# Side-chain swaps in a minibinder for a DUF4242 protein

The target was a bacterial DUF4242 domain-containing protein, and the sequence used may represent just one domain of it.

Target sequence: MPTYVIEREINGIGDSSAEQLKAISQSSCNVLNKFGSDIKWNHSYVTGDKIYCVYDAPSEELIREHARQGGFPANSISKVASIISPATAE

Starting minibinder, 67 residues: SAALKAQFLGMMPDNFREHEADVKRRLREAKEEGEDEELEEALERELKEAPKNFALNYSIIKEVFSQ

Computed backbone of the complex, before any changes:
């Protein structure tokens, strides 16, 4: 199943408290339950004004549907072609 | 913060409204084709249940971002 990186522009999101991030995560999980095994949330990186979400899904359209149902933005959706790291240089 | 809360409370309903419009369009198209009764039933169920599910998630966000 392909992997995608979703960019969500939310100004000031990096200042969120642990309680606020927990609520966002719970909301995301509630929406994900409707998709069963069709979408897998791996993790997200929360930066100052943007969240980078890493999902496994069969298509970009399912990721957009998930975003619409949850009410979260999906400003950019990028299919992962490959992953590189220092290990790749070995 | 108040700015962060305002963003969520503004964008969440707008994005959900887009979902409702998409489901309504897909239901119309499925009814015109008449070839997939399971799809029609699933779309009708989603149209009825999605607002309740959204309202619950929206209230969770609203409560925690407070005010």

The target's site comprised a stretch around Ile10 and Asn11, a helix running through Gln20, Ile24 and Lys34, and another helix bearing Arg68 and Gln69 that led into the loop of Gly71, Phe72 and Pro73. The binder laid two helices across this surface.

Every structure and outcome described here came from computational prediction, and none was measured in a laboratory. Each round compared a variant with the parent, meaning the best design up to that point.

## Round 1: Glu18Asp

Glu18, in the binder's first helix, rested against the target's Arg68. When it was swapped for aspartate, predicted binding stayed about the same, and the parent was kept. The variant could not be placed reliably, but the result suggested that side-chain length mattered little here.

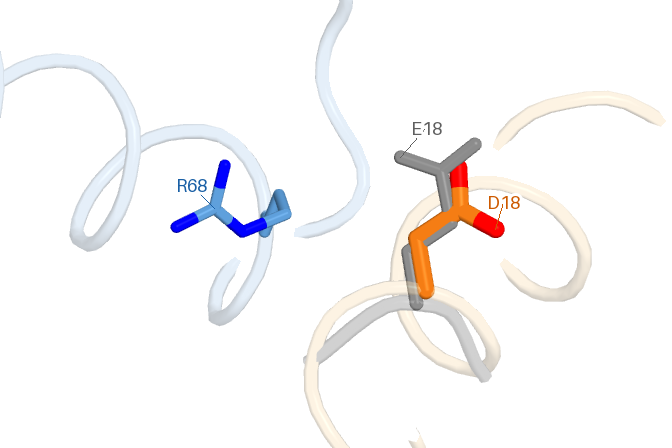
Glu18Asp beside target Arg68, with the old side chain in gray, the new one in orange and the target in blue. Throughout, dashed lines are the polar contacts of just the one model drawn; only those that persist from model to model count as bonds in the text.

## Round 2: Phe65Leu

Phe65, near the end of the binder's second helix, lay against target Gln20 and Ile24. Phe65Leu yielded a binder predicted to grip less firmly than the parent. Its contacts were uncertain, though leucine may have covered this patch less fully than the flat ring.

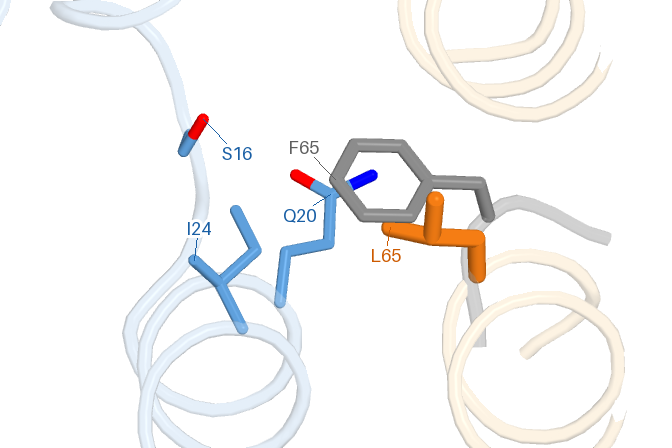
Phe65Leu with target Ser16, Gln20 and Ile24.

## Round 3: Gln7Leu

Binder Gln7, in the first helix, touched target Asn11 and hydrogen-bonded to its backbone. For Gln7Leu, computed binding was lower. No dependable structure emerged, but leucine's side chain cannot form a hydrogen bond, which offered a plausible reason.

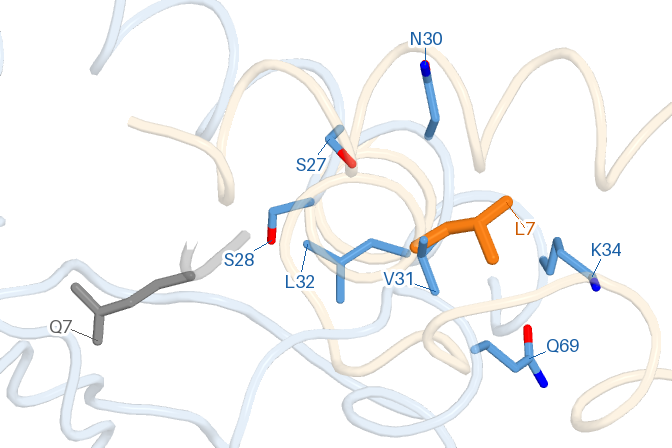
Gln7Leu overlaid on the parent's pose, with target residues including Ser27, Asn30 and Lys34.

## Round 4: Gln7Lys, Ile60Ala and Phe65Trp

In the binder, Gln7 bonded to the backbone of target Asn11, Ile60 grazed target Ala23 and Asn30, and Phe65 met target Gln20 and Ile24. When they became lysine, alanine and tryptophan, predicted binding went down. The complex was poorly defined, and no single swap could be blamed.

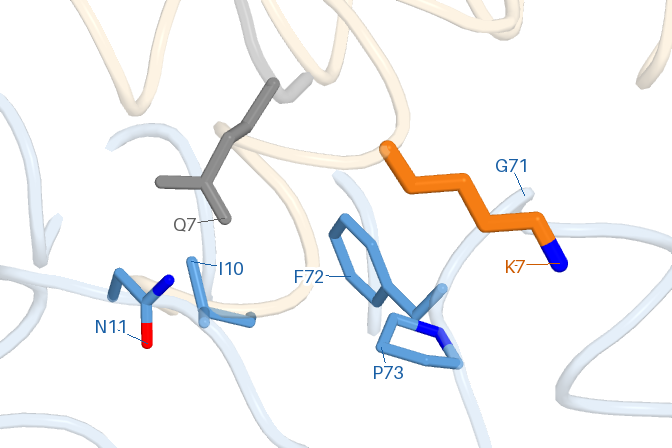
Gln7Lys overlaid on the parent's pose, with target Ile10, Asn11 and Gly71 to Pro73.

## Round 5: His19Gln

His19, in the binder's first helix, sat against target Arg68 and Gln69. His19Gln gave a binder expected to hold the target less firmly. Its placement was unresolved, but glutamine is also polar, so the loss hinted that the ring's shape mattered.

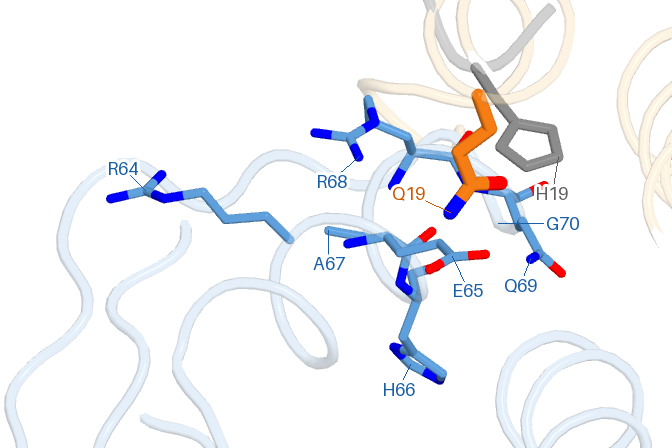
His19Gln overlaid on the parent's pose, with target Arg64 to Gly70.

## Round 6: His19Lys, Asn57Lys and Ile61Trp

Binder His19 touched target Arg68 and Gln69. On the second helix, Asn57 met target Ser27 and hydrogen-bonded to Asn30, while binder Ile61 nestled among target Ala23, Ile24 and Ser27. For the three swaps together, predicted binding was lower, with no trustworthy pose. Lysine might have repelled Arg68, or tryptophan might have crowded the target helix, but the effects were not separated.

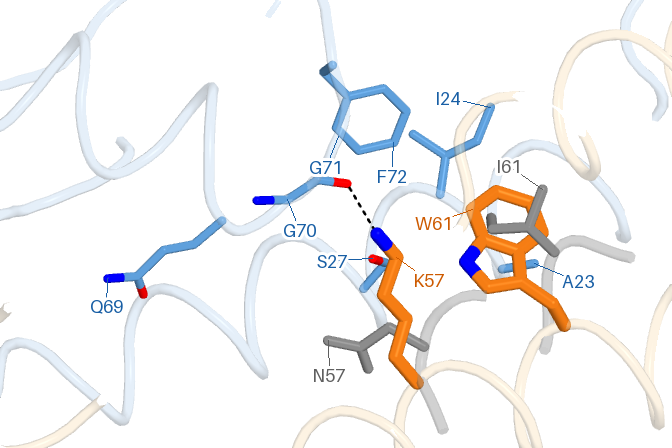
Ile61Trp and Asn57Lys with target residues including Ala23, Ile24, Ser27 and Phe72.

## Round 7: Met12Ile

Met12, in the binder's first helix, leaned on target Gly71 and Phe72. When isoleucine replaced it, modelled binding fell. The new contacts could not be established, though a shorter, branched side chain may have fitted the loop less well than flexible methionine.

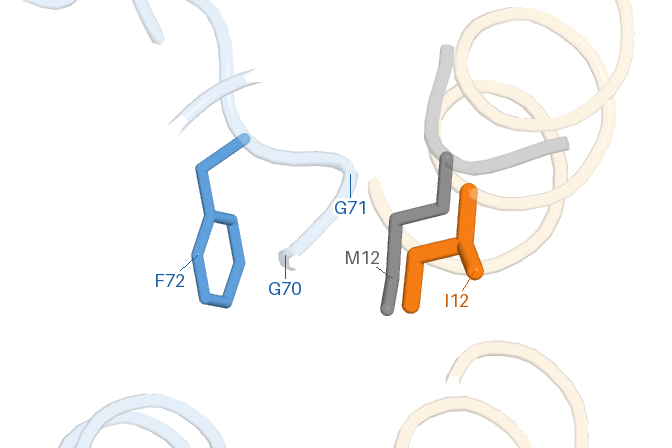
Met12Ile with target Gly70, Gly71 and Phe72.

## Round 8: Phe65Ile

Binder Phe65 covered target Gln20 and Ile24. Phe65Ile produced a binder with a weaker predicted grip than the parent and no settled pose. Taken with the leucine result, this suggested that hydrophobic character alone could not replace phenylalanine's size and shape.

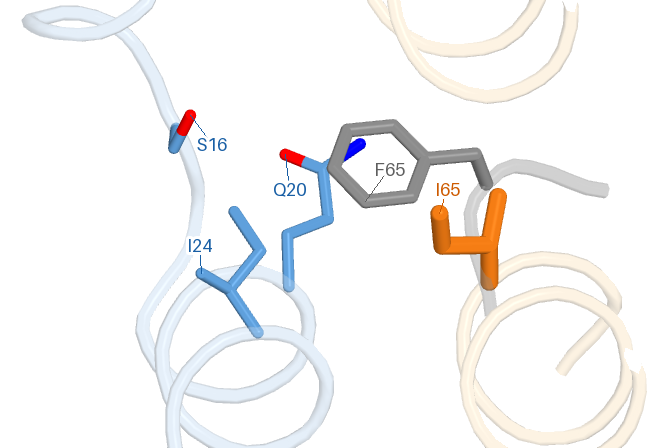
Phe65Ile with target Ser16, Gln20 and Ile24.

## Round 9: Asn15Met

Asn15, in the binder's first helix, touched target Gly71 and hydrogen-bonded to its backbone. For Asn15Met, predicted binding was higher, and the variant replaced the starting design as parent.

Methionine reached target Ala67, Arg68, Gly71, Phe72 and Pro73. Its long, pliable, nonpolar side chain apparently suited this junction of helix and loop. The broader packing probably outweighed both the lost hydrogen bond and a lost contact between binder Met11 and target Ile10.

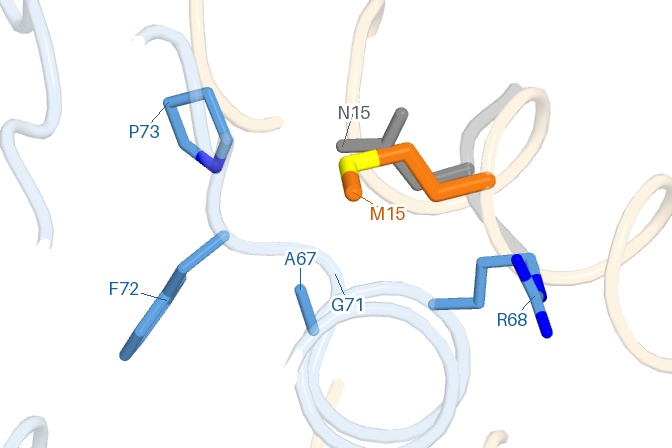
Asn15Met with target Ala67, Arg68, Gly71, Phe72 and Pro73.

## Round 10: Asn53Leu

Asn53, in the binder's second helix, only brushed target Lys34. With leucine in its place, computed binding went up, and the swap was carried forward.

Leu53 settled against target Asn30, Val31 and Lys34, where valine and the carbon stem of lysine likely offered it a nonpolar surface. Nearby, binder Asn57 gained hydrogen bonds to the side chain and backbone of target Ser27, although binder Asp22 lost its salt bridge to target Arg68.

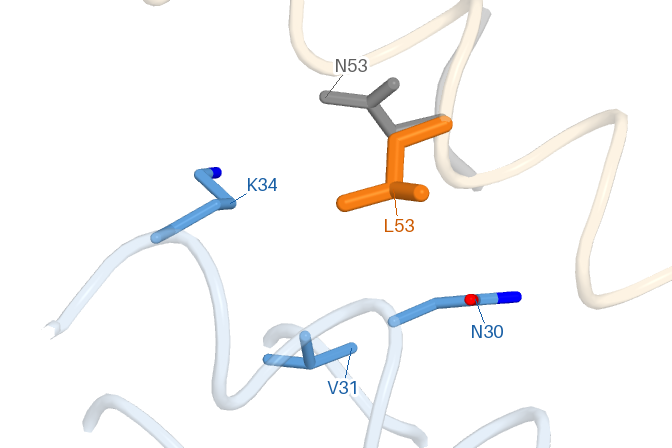
Asn53Leu with target Asn30, Val31 and Lys34.

## Round 11: Phe8Ile

Phe8, in the binder's first helix, contacted a hydrophobic cluster of target Ile10, Ile13, Ile24 and Phe72. Phe8Ile yielded a binder predicted to grip more firmly, and it became the parent.

Ile8 touched only Phe72, so its own contacts did not explain the gain. Elsewhere, binder Met11 reached target Phe72, binder Gln7 shifted its packing from target Asn11 to Ile10, and the Asp22 salt bridge returned. The smaller residue may have let the helix seat differently.

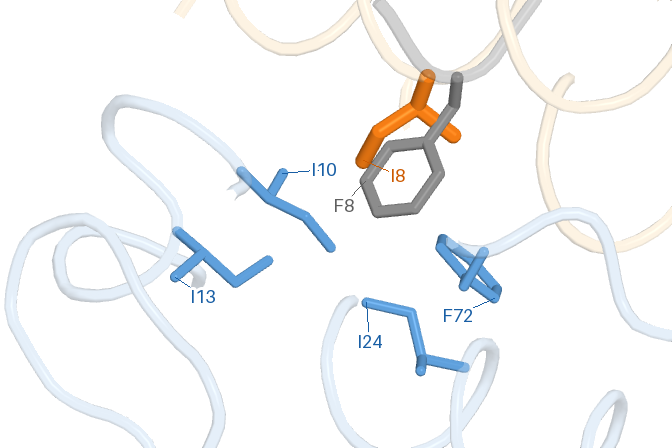
Phe8Ile with target Ile10, Ile13, Ile24 and Phe72.

## Round 12: Leu4Tyr, His19Gln and Val64Met

Binder Leu4 lay on target Gly12 and Ile13, His19 on target Arg68 and Gln69, and Val64 on target Glu19, Gln20 and Ala23. For this combination, predicted binding was far lower, and the pose was uncertain. His19Gln had been unfavorable alone and probably contributed, while the effects of the two bulkier residues remained unknown.

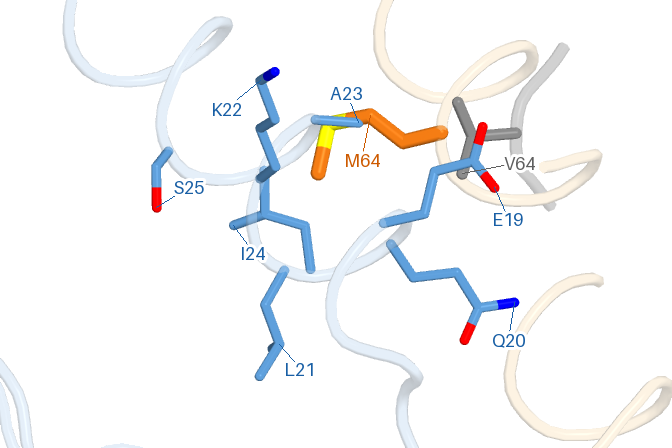
Val64Met overlaid on the parent's pose, with target Glu19 to Ser25.

## Round 13: Glu18Asn, His19Leu and Glu46Trp

Binder Glu18 and His19 both met target Arg68, with His19 also touching Gln69, and binder Glu46 formed a salt bridge with target Lys34. When all three were swapped, modelled binding dropped sharply. No reliable arrangement was found. Losing the histidine or the acidic groups near positive target residues could each have been costly.

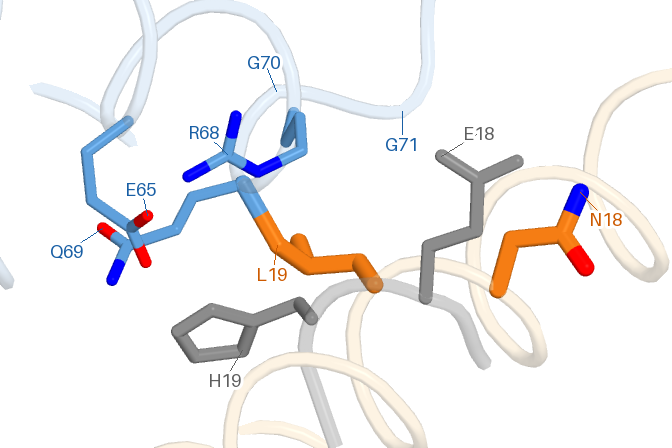
His19Leu and Glu18Asn with target residues including Glu65, Arg68 and Gln69.

## Round 14: His19Glu

Binder His19, lying against target Arg68 and Gln69, was changed to glutamate. The resulting binder was expected to grip far less firmly than the parent.

Glu19 nevertheless kept both contacts, adding a salt bridge to Arg68 and a hydrogen bond to Gln69. These contacts did not account for the loss. One possibility was that another negative charge was poorly tolerated near binder Glu18 and Asp22 and target Glu65.

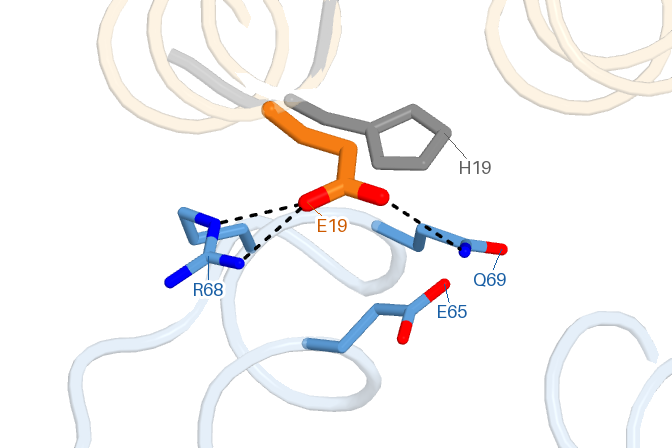
His19Glu with target Glu65, Arg68 and Gln69.

## Round 15: Gln7Lys, Met15Thr and Phe65Ile

Binder Gln7 touched target Ile10 and bonded to the Asn11 backbone. Binder Met15 spanned target Ala67, Arg68 and Gly71 to Pro73, while Phe65 covered target Gln20 and Ile24. For these swaps, computed binding was much lower, with no clear pose. Phe65Ile had already been unfavorable alone, and threonine probably lacked methionine's reach, but their shares of the loss were unknown.

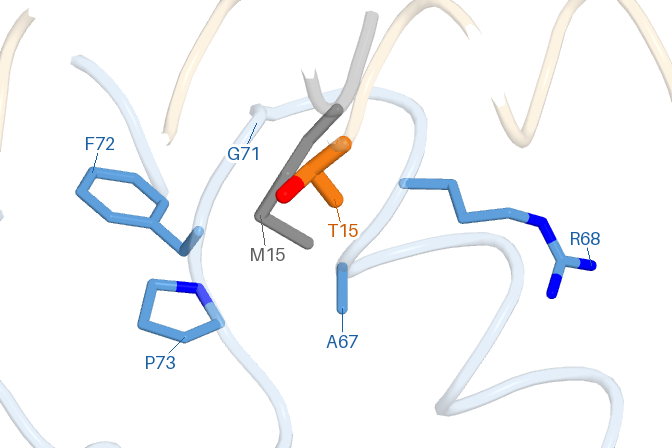
Met15Thr with target Ala67, Arg68, Gly71, Phe72 and Pro73.

## Round 16: Lys24Arg, Ala42Glu and Val64Ala

Binder Lys24 and Ala42, one on each helix, had no lasting contact with the target, whereas Val64 touched target Glu19, Gln20 and Ala23. When the three were swapped, predicted binding rose, and all entered the parent.

Ala64 lay against Gln20 and hydrogen-bonded to it through its own backbone, while Arg24 and Glu42 still made no stable contact. Alanine may have allowed a closer approach, or the other swaps may have helped indirectly. None was tested alone.

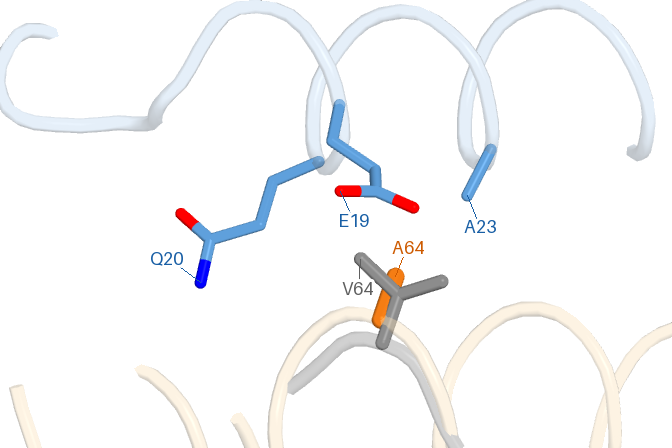
Val64Ala with target Glu19, Gln20 and Ala23.

## Round 17: Met12Ser

In this parent, binder Met12 rested on target Gly71. Met12Ser gave a binder with a far weaker predicted grip and an undetermined pose. As with isoleucine, the shorter side chain may have failed to cover the exposed backbone at this glycine.

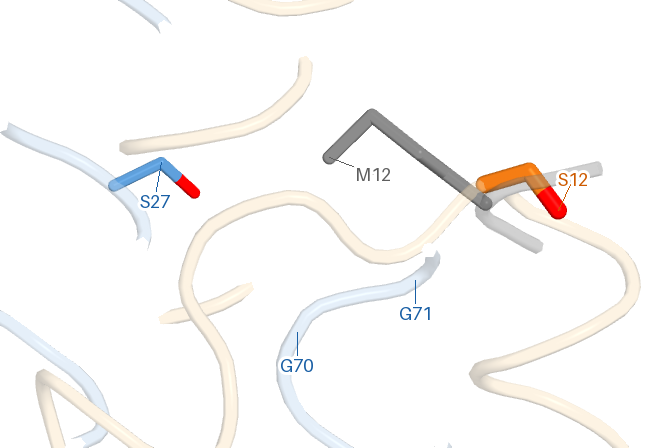
Met12Ser overlaid on the parent's pose, with target Ser27, Gly70 and Gly71.

## Round 18: Gln7Ile, Asn57Ser and Phe65Gln

Binder Gln7 engaged target Ile10 and the Asn11 backbone, Asn57 hydrogen-bonded to target Ser27 and Asn30, and Phe65 lay on target Gln20 and Ile24. For this set, predicted binding was far lower, and the parent was retained. The geometry was unreliable, but removing two amides and an aromatic ring plausibly disturbed several parts of the interface at once.

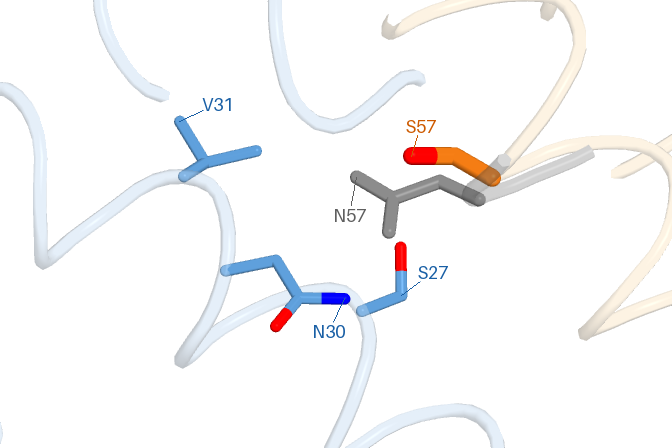
Asn57Ser overlaid on the parent's pose, with target Ser27, Asn30 and Val31.

## The resulting design

The best design came from round 16 and carried Phe8Ile, Asn15Met, Lys24Arg, Ala42Glu, Asn53Leu and Val64Ala. Its predicted binding was far better than that of the start, and its interface was modelled with confidence.

Final sequence: SAALKAQILGMMPDMFREHEADVRRRLREAKEEGEDEELEEELERELKEAPKLFALNYSIIKEAFSQ

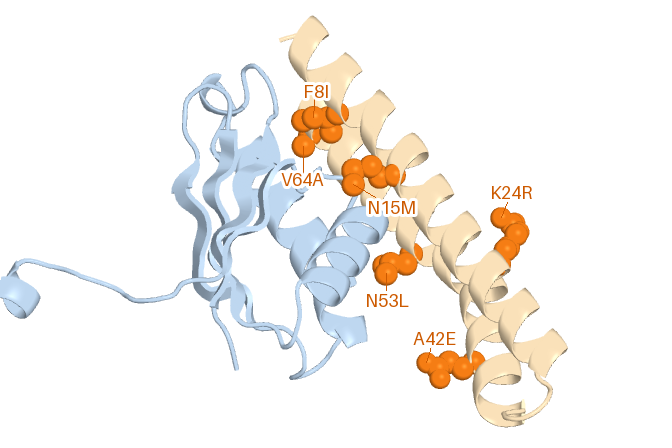
The whole final complex, with the target in pale blue, the binder in pale orange and the side chains that differ from the start as orange spheres.

## What the target wanted from a binder

The predictions favored nonpolar side chains matched in shape to each patch: Met15 beside the target's Gly71 loop, Met12 over that glycine, Leu53 against target Val31 and Lys34, and Phe65 on target Gln20 and Ile24. Isoleucine was preferred to phenylalanine at binder position 8. Ile61 supplied further packing and Ala64 accompanied a gain, although neither position was varied alone.

Among polar residues, the predictions favored keeping Gln7 at the backbone of target Asn11 and His19 against target Arg68 and Gln69. The best model also retained Asn57's hydrogen bonds to target Ser27 and Asn30, and salt bridges from Asp22 and Glu46 to target Arg68 and Lys34, respectively.

They disfavored shorter side chains at binder position 12, leucine at 7, aliphatic replacements for Phe65, and glutamine or especially glutamate at 19, even though glutamate formed a new salt bridge there.